The target is a bacterial TNase-like domain-containing protein.

Target sequence: MTYKYLGSREEKTRYEYKVAEILRVVDGDTVDLAIDLGFYLLKQERIRVADIDAPESRTRDLAEKKLGLEAKDFVQQQLETAAEIIIRTEKIDKYGRYLGWLYLDGAEISLNEQMIHDGYAWSYDGGRKTKNLGELEQRRRALGTWREGS

Starting minibinder sequence: MDYPRDEKGRPILNDKEVALNIAKLQRNQTLLNVFPGRLSEESKERYRKMAAETKEILRLAAEHAAEAAQ

Here is the predicted structure of the unmutated complex.
């Protein structure tokens, strides 16, 4: 049986849901969420935070590890401040992992974009990962949020 | 969020609650300072009010903690 798409073929359908529960922050760009699909249905998904690359928190590079743990903690704290979290999703890869944009308490700016400006992630469009650790340090020093030697 | 309060009406926060209020303040400051051109005037006013309220909670909680430590 063939489906008929009701939306435009040239414009991707946007899917937005309430987040029912934060199950776990895996690292600065990966979170496990229980997503409210309506109809009393919850779906547990591992979400890739879209448009960003966060430093790795599980690496032998101690400078990167520090920044990765700080990005993870930042995401944990930001999500915990919110009374309401809305996720916009897209399916992205052959492994079935969803990309997500997170909006806290009705904000017009996603947490994804906030992480870039607050110095917890690099902008990422799917190309080559640059991992310039100094760029994140510079941003955090400019904001007064850099912590020496965590 | 309603916190317990001391006899002077000052909120009593544990360490996690302090950290969460600091994180909330940081978010509101980023929205206002980095993204003002993408916010409506109504949203800017809302975030300013929330930031002022969060600052006051943190200020009063610090006063409570300082007296309790004496």
């Amino acid at each position: 049986m063939t489906y008929k798409y009701l939306g435009s073929r040239e414009e991707k359908t946007r899917y937005e849901y309430k987040v029912a529960e934060i199950l776990r922050v895996v690292d600065g760009d990966t979170v496990d969420l229980a997503i409210d699909l309506g109809f009393y249905l919850l779906k547990q998904e591992r979400i890739r935070v879209a448009d960003i690359d966060a430093p790795e928190s599980r690496t032998r590079d101690l400078a990167e590890k520090k920044l990765g743990l700080e990005a993870k903690d930042f995401v944990q704290q930001q999500l915990e401040t919110a009374a309401e979290i809305i996720i916009r999703t897209e399916k992205i890869d052959k492994y079935g992992r969803y990309l997500g944009w997170l909006y806290l308490d009705g904000a017009e700016i996603s947490l994804n974009e906030q992480m870039i400006h607050d110095g917890y992630a690099w902008s990422y469009d799917g190309g080559r990962k640059t991992k310039n650790l100094g760029e994140l340090e510079q941003r955090r020093r400019a904001l007064g949020t850099w912590r020496e030697g965590s | 969020m309603d916190y317990p309060r001391d006899e002077k009406g000052r909120p009593i926060l544990n360490d996690k609650e302090v950290a969460l209020n600091i994180a909330k303040l940081q978010r509101n400051q980023t929205l206002l300072n980095v993204f003002p051109g993408r916010l409506s005037e109504e949203s800017k006013e809302r975030y300013r009010k929330m930031a002022a309220e969060t600052k006051e909670i943190l200020r009063l909680a610090a006063e409570h903690a300082a007296e309790a430590a004496q």

All structures and effects described here are predictions from a structural model, plausible but untested by experiment.

With arginine in place of the binder's Thr30, predicted binding appears greatly diminished. Thr30, in the first helix, rests against the target's Gln114 and Asp118 and hydrogen-bonds to the latter. Arginine could in principle pair with that aspartate, but the mutant cannot be placed reliably on the target, so the cause remains unclear. The starting design stays as the baseline.

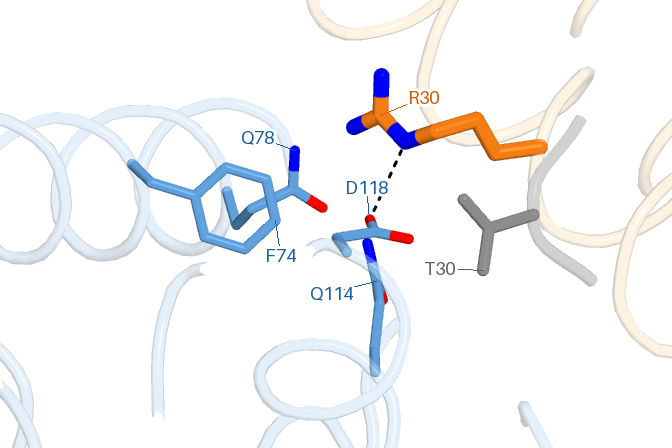
Arginine in place of Thr30, with the old side chain in gray, the new one in orange, and target residues Phe74, Gln78, Gln114 and Asp118 in blue. The close-ups each come from a single predicted structure, whose polar contacts are dashed; a bond that most other predictions lack is treated as absent in the text.

Alanine in place of Pro36 signals a large gain in predicted affinity. Neither residue keeps up any contact with the target from this position in the loop between the helices, although the binder's Arg27 gains a hydrogen bond to the target's Gln78. Removing proline's backbone constraint may let the binder settle more comfortably. This mutant becomes the baseline.

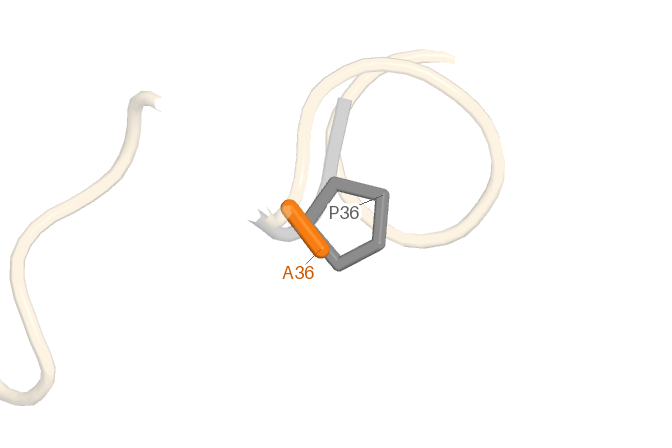
Alanine in place of Pro36, with no target residue near enough to show.

Arginine in place of Thr30 and phenylalanine in place of Tyr47, introduced together into the baseline, shift predicted binding favorably. Arg30 lies against the target's His117 and forms a salt bridge with its Asp118. In the second helix, Phe47 gives up tyrosine's hydrogen bond to the target's Glu108 and makes a nonpolar contact with its Ala107. Neither change can be credited alone, but arginine is evidently acceptable at position 30 in this new setting. Both are carried forward.

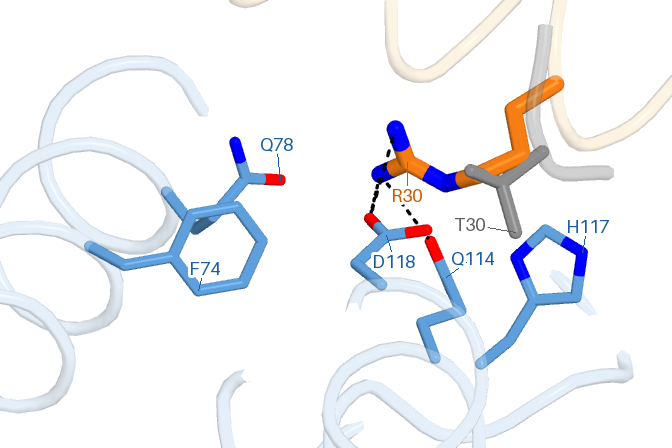
Arginine in place of Thr30, near target residues Phe74, Gln78, Gln114, His117 and Asp118.

With serine in place of Leu20 and leucine in place of Arg46, modelled binding appears much weaker. Leu20, in the first helix, covers the target's Gln77 and Thr81, while Arg46, in the second, hydrogen-bonds to the target backbone at Asp105 and Gly106. Serine offers less surface and a leucine side chain cannot donate hydrogen bonds, so either change could explain why no dependable complex emerges. Neither is kept.

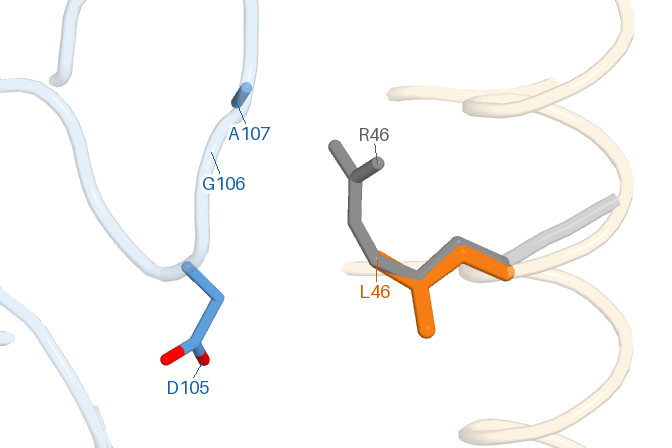
Leucine in place of Arg46, overlaid on the baseline pose beside target residues Asp105, Gly106 and Ala107.

Histidine in place of Phe35, with leucine in place of Ala68, registers as roughly neutral for predicted affinity. At the end of the first helix, His35 retains phenylalanine's contacts with the target's Ile109 and His117, adds its Gln114 and hydrogen-bonds to its Asp118. However, the binder's Lys16 loses a salt bridge to the target's Glu80, and Arg27 of the binder shifts from the target's Gln78 toward Thr81 and Ala82, so gains and losses may cancel. Position 68 stays clear of the target. The baseline stands.

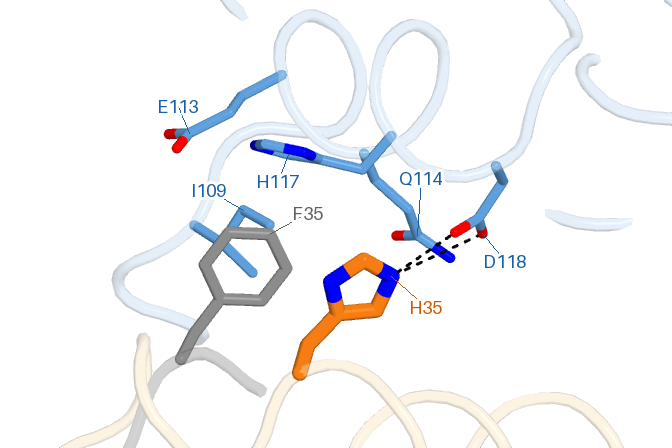
Histidine in place of Phe35, among target residues Ile109, Glu113, Gln114, His117 and Asp118.

Phenylalanine in place of Ala23 shifts predicted binding sharply for the worse. Alanine, in the first helix, touches only the target's Gln77, whereas the ring also reaches its Phe74 and Gln78. More contact need not mean a better fit: the helix probably lies too close to the target here to carry a bulky group comfortably. Alanine is retained.

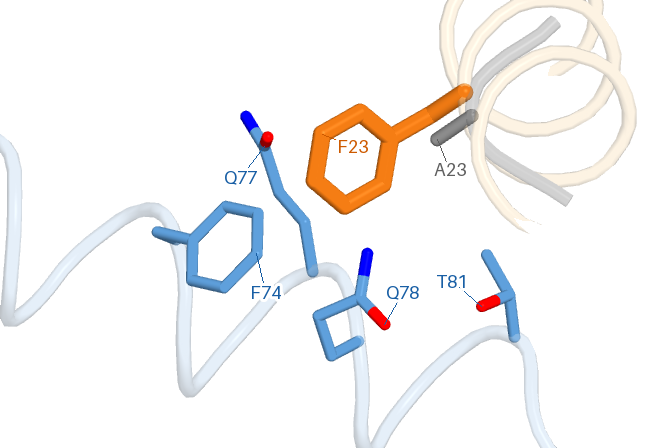
Phenylalanine in place of Ala23, against target residues Phe74, Gln77, Gln78 and Thr81.

With lysine in place of Asp15 and phenylalanine in place of Ala23, computed binding appears greatly reduced. Position 15, at the start of the first helix, does not engage the target with either charge. Phe23 makes the same contacts as before, while the binder's Arg27 loses a hydrogen bond to the target's Gln78 and contact with its Leu104, and the binder's Leu31 leaves the target's Ile109. The ring again seems the likely cause, and both changes are dropped.

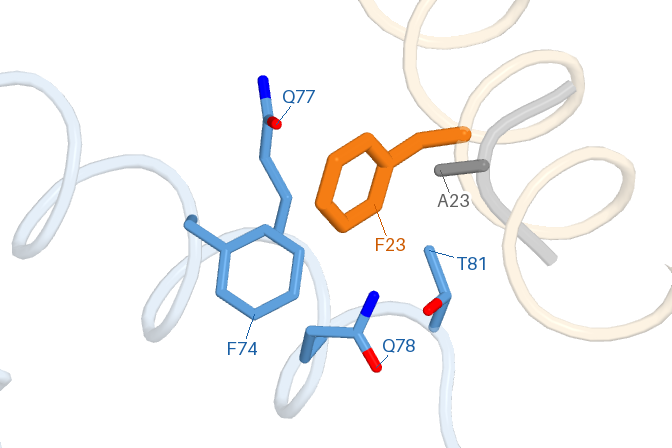
Phenylalanine in place of Ala23, facing target residues Phe74, Gln77, Gln78 and Thr81.

Phenylalanine in place of Ala23, paired with histidine in place of Phe35, points to a loss of predicted affinity. Phe23 now meets the target's Gln77, Gln78 and Thr81, and His35 again bonds to the target's Asp118. The binder loses the salt bridge from Lys16 and the hydrogen bonds from Arg27 to the target's Gln78. The setback is milder than with Phe23 alone, suggesting partial compensation by histidine, but the baseline is unchanged.

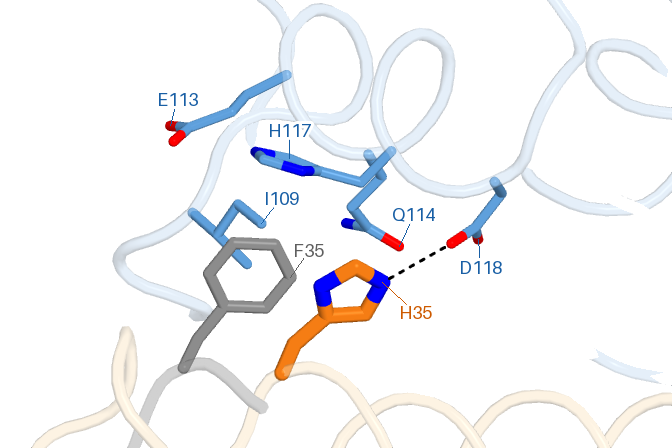
Histidine in place of Phe35, beside target residues Ile109, Glu113, Gln114, His117 and Asp118.

Glutamine in place of Arg27 and serine in place of Arg38 move predicted binding far below the baseline. From the first helix, Arg27 hydrogen-bonds to the target's Gln78 and Thr81, leans on its Leu104 and pairs with its Asp105. Arg38, in the loop, touches the target's Ile109 and pairs with its Glu113. Shorter, neutral residues can supply neither salt bridge, which may be why the mutant finds no convincing orientation. Both arginines stay.

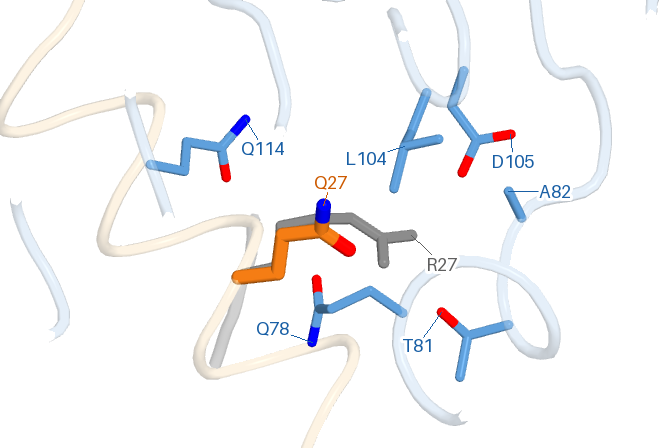
Glutamine in place of Arg27, overlaid on the baseline pose near target residues Gln78, Thr81, Leu104 and Asp105.

Arginine in place of Phe35, with glutamate in place of Arg38, signals a large loss of predicted affinity. The pair removes a ring from the target's Ile109 and His117 and puts a negative charge where arginine had paired with the target's Glu113. Lost packing and repulsion are both plausible, though the modelled complex is too uncertain to show either. The mutant is set aside.

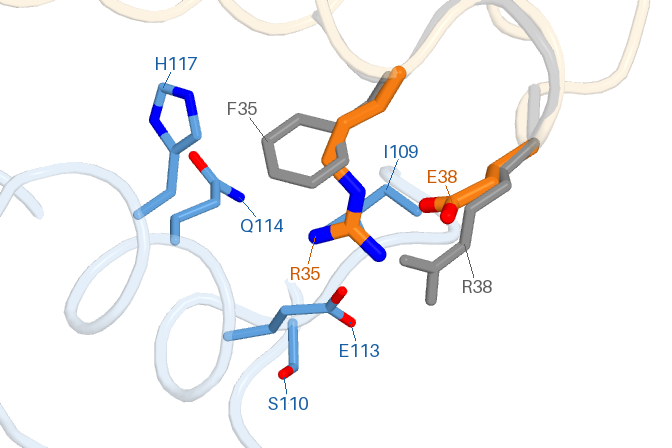
Arginine in place of Phe35 and glutamate in place of Arg38, overlaid on the baseline pose near target residues Ile109, Glu113, Gln114 and His117.

Serine in place of Asn14 leaves predicted binding about where it was. This loop position precedes the first helix, and neither of the two small polar residues makes lasting contact with the target. The baseline keeps asparagine.

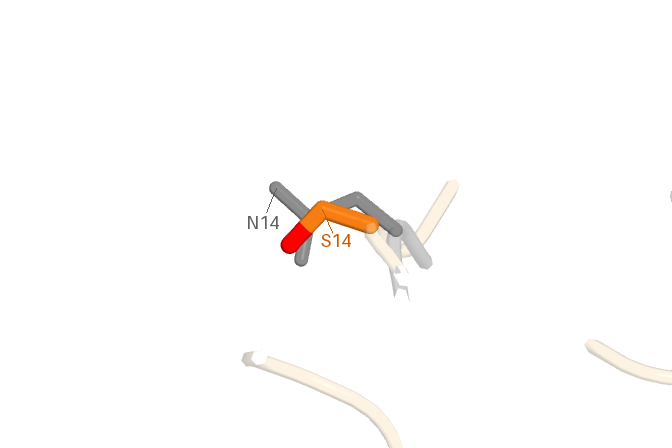
Serine in place of Asn14, with no target residue close enough to draw.

With glutamate in place of both Lys16 and Met50, predicted binding appears greatly diminished. Lys16 forms a salt bridge with the target's Glu80, whereas Glu16 brings like charges together. Met50, in the second helix, rests on the target's Asp105, a contact Glu50 does not maintain. The binder's Arg27 and Arg46 also lose some contact. Both new carboxylates probably suit this acidic surface poorly, though their effects cannot be separated. Neither is kept.

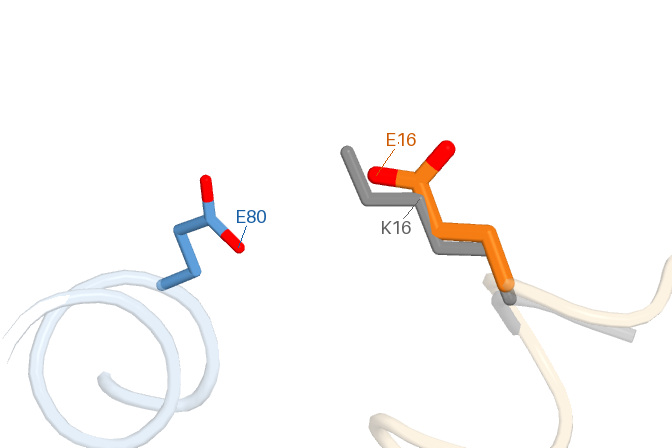
Glutamate in place of Lys16, next to target residue Glu80.

Leucine in place of Asn28, with histidine in place of Phe35, points to a gain in predicted affinity. His35 sits against the target's Ile109 and Gln114 and hydrogen-bonds to its Asp118, combining ring packing with a polar interaction unavailable to phenylalanine. The binder's Arg27 trades the target backbone at Gln78 for that at Thr81, and the binder's Val34 reaches the target's Leu143, although Lys16 of the binder loses its salt bridge. Leu28, in the first helix, has no persistent target contact. Since histidine brought no gain alongside Leu68, Leu28 may help indirectly, perhaps because leucine favors a helix more than asparagine does. This mutant becomes the baseline.

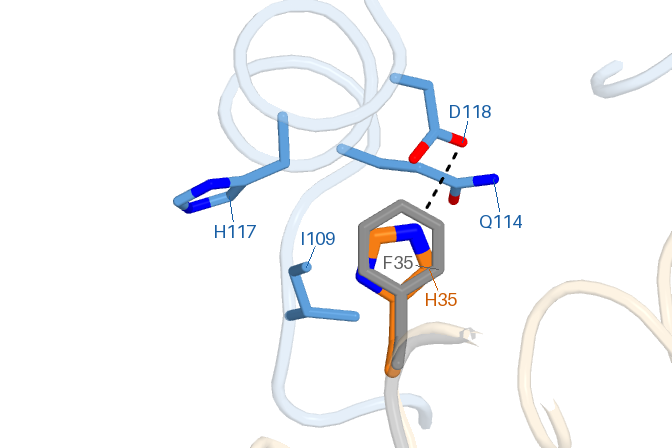
Histidine in place of Phe35, with the previous binder overlaid on the new pose near target residues Ile109, Gln114, His117 and Asp118.

Valine in place of Arg5 registers as essentially neutral for computed affinity. Neither residue holds onto the target from the binder's opening loop, consistent with charge and shape mattering little here. The change is not adopted.

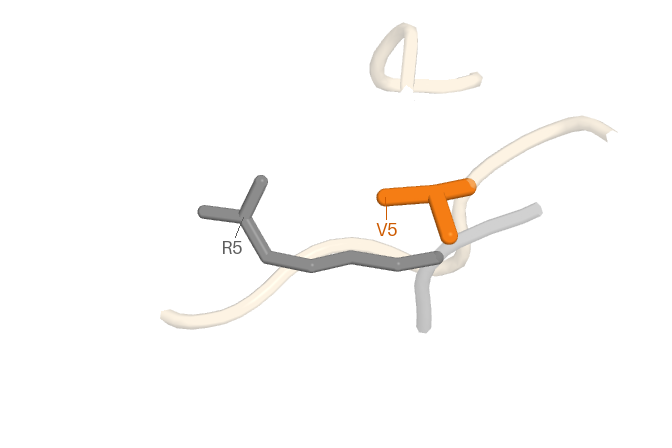
Valine in place of Arg5, with no target residue within drawing range.

Serine in place of Arg38 leaves modelled binding near the baseline. In the current complex, Arg38 touches the target's Ile109 and hydrogen-bonds to its His117; serine keeps only the Ile109 contact. This tolerance suggests that losing Arg27 was the main problem in the earlier mutant carrying Gln27 and Ser38, although the baseline has since changed. Arg38 is retained.

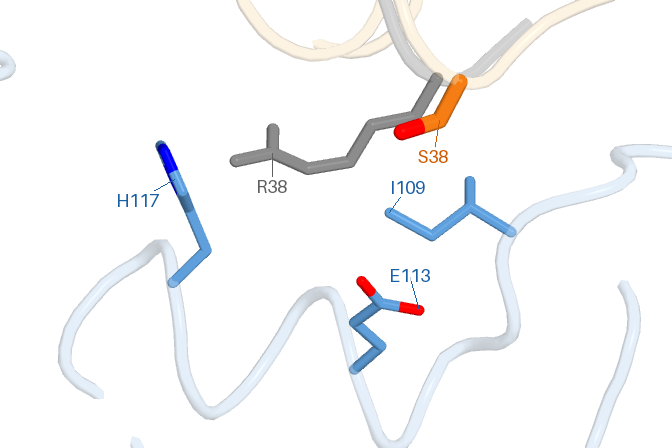
Serine in place of Arg38, near target residues Ile109, Glu113 and His117.

With lysine in place of both Leu20 and Arg27, predicted binding appears much weaker. In the baseline, Leu20 lies against the target's Glu80, and Arg27 links the target's Gln78, Thr81, Ala82 and Asp105. Lysine preserves arginine's charge but lacks its flat array of hydrogen-bond donors, and at position 20 it puts a charge where a nonpolar group sat. Either could matter, as the mutant has no well-defined docking position. Both changes are dropped.

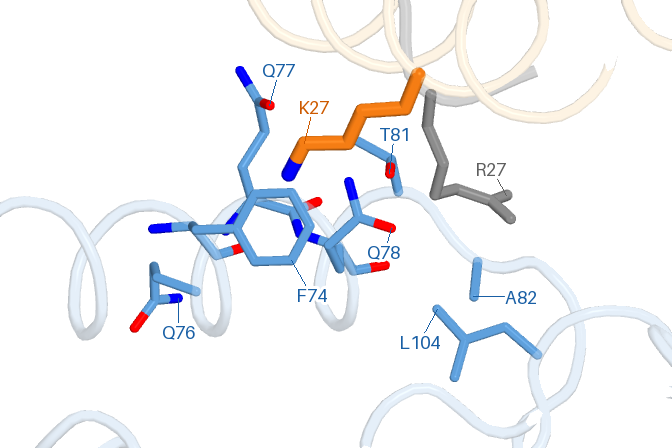
Lysine in place of Arg27, overlaid on the baseline pose near target residues Gln77, Gln78, Thr81, Ala82 and Leu104.

Leucine in place of Arg46 signals a steep fall in predicted affinity. Arginine's hydrogen bonds to the target backbone at Asp105 and Gly106 disappear, and leucine only grazes that aspartate. The backbone of the binder's Ser40 also loses its hydrogen bond to the target's Glu108. This single change suggests that the target loop needs a long hydrogen-bond donor opposite it. Arg46 stays.

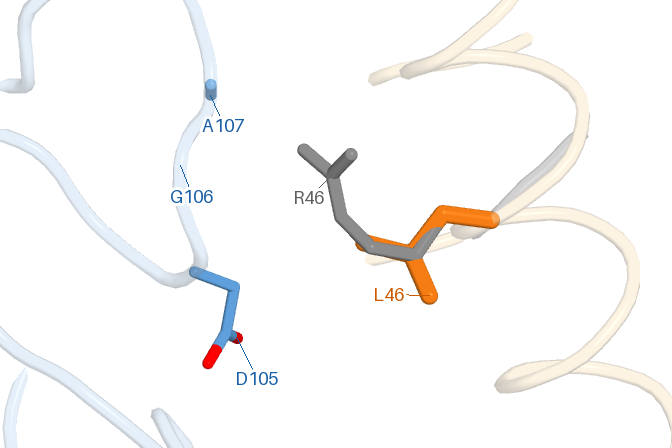
Leucine in place of Arg46, beside target residues Asp105, Gly106 and Ala107.

Isoleucine in place of Leu39 leaves predicted binding much as it was. This binder loop residue exchanges contact with the target's Ala107 for contact with its Ile109, apparently an even trade between nonpolar partners. The baseline keeps leucine.

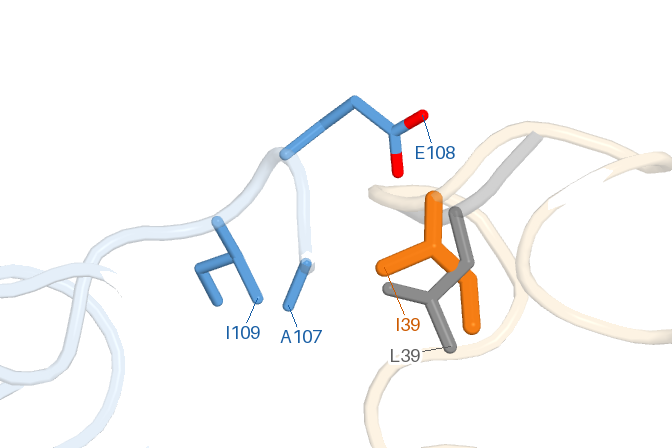
Isoleucine in place of Leu39, near target residues Ala107, Glu108 and Ile109.

The best design overall carries leucine in place of Asn28, arginine in place of Thr30, histidine in place of Phe35, alanine in place of Pro36 and phenylalanine in place of Tyr47. Its interface is modelled with confidence, and it is predicted to bind far better than the starting design.

Final sequence: MDYPRDEKGRPILNDKEVALNIAKLQRLQRLLNVHAGRLSEESKERFRKMAAETKEILRLAAEHAAEAAQ

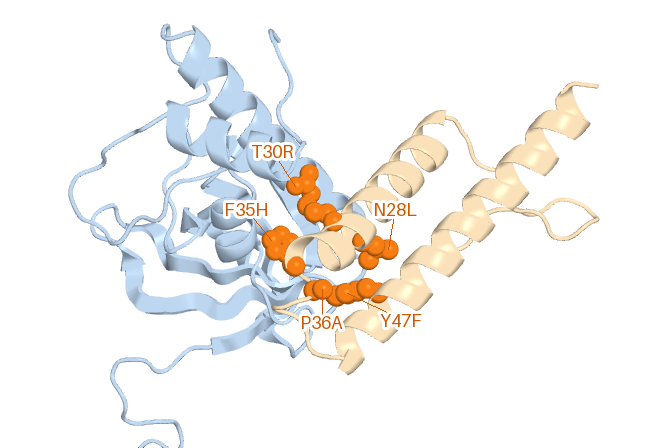
The final complex, with the target in pale blue, the binder in pale orange and the side chains that differ from the start as orange spheres.

Against this target, the predictions favor a binder that presents positive charges and hydrogen-bond donors to acidic side chains and exposed backbone. The clearest case is binder Arg46, opposite the target's Asp105 and Gly106. Arg27, bridging the target's Thr81 and Asp105, also appears central, though it is only ever replaced alongside another residue. The target's Asp118 is well served by binder Arg30 and His35, each favored in combination with other changes, and its Glu108 by binder Ser40 and Ser43. The binder's Leu20, Phe47 and Met50 provide nonpolar packing around these bonds.

The predictions also favor a small residue at binder position 23, alanine over proline at 36, and leucine at 28 in company with His35, while positions 5, 14, 38 and 39 tolerate the single changes tried. They argue against a bulky ring at 23, against replacing Arg27 or Arg46, and, on the evidence of paired changes, against setting glutamates opposite the target's own carboxylates.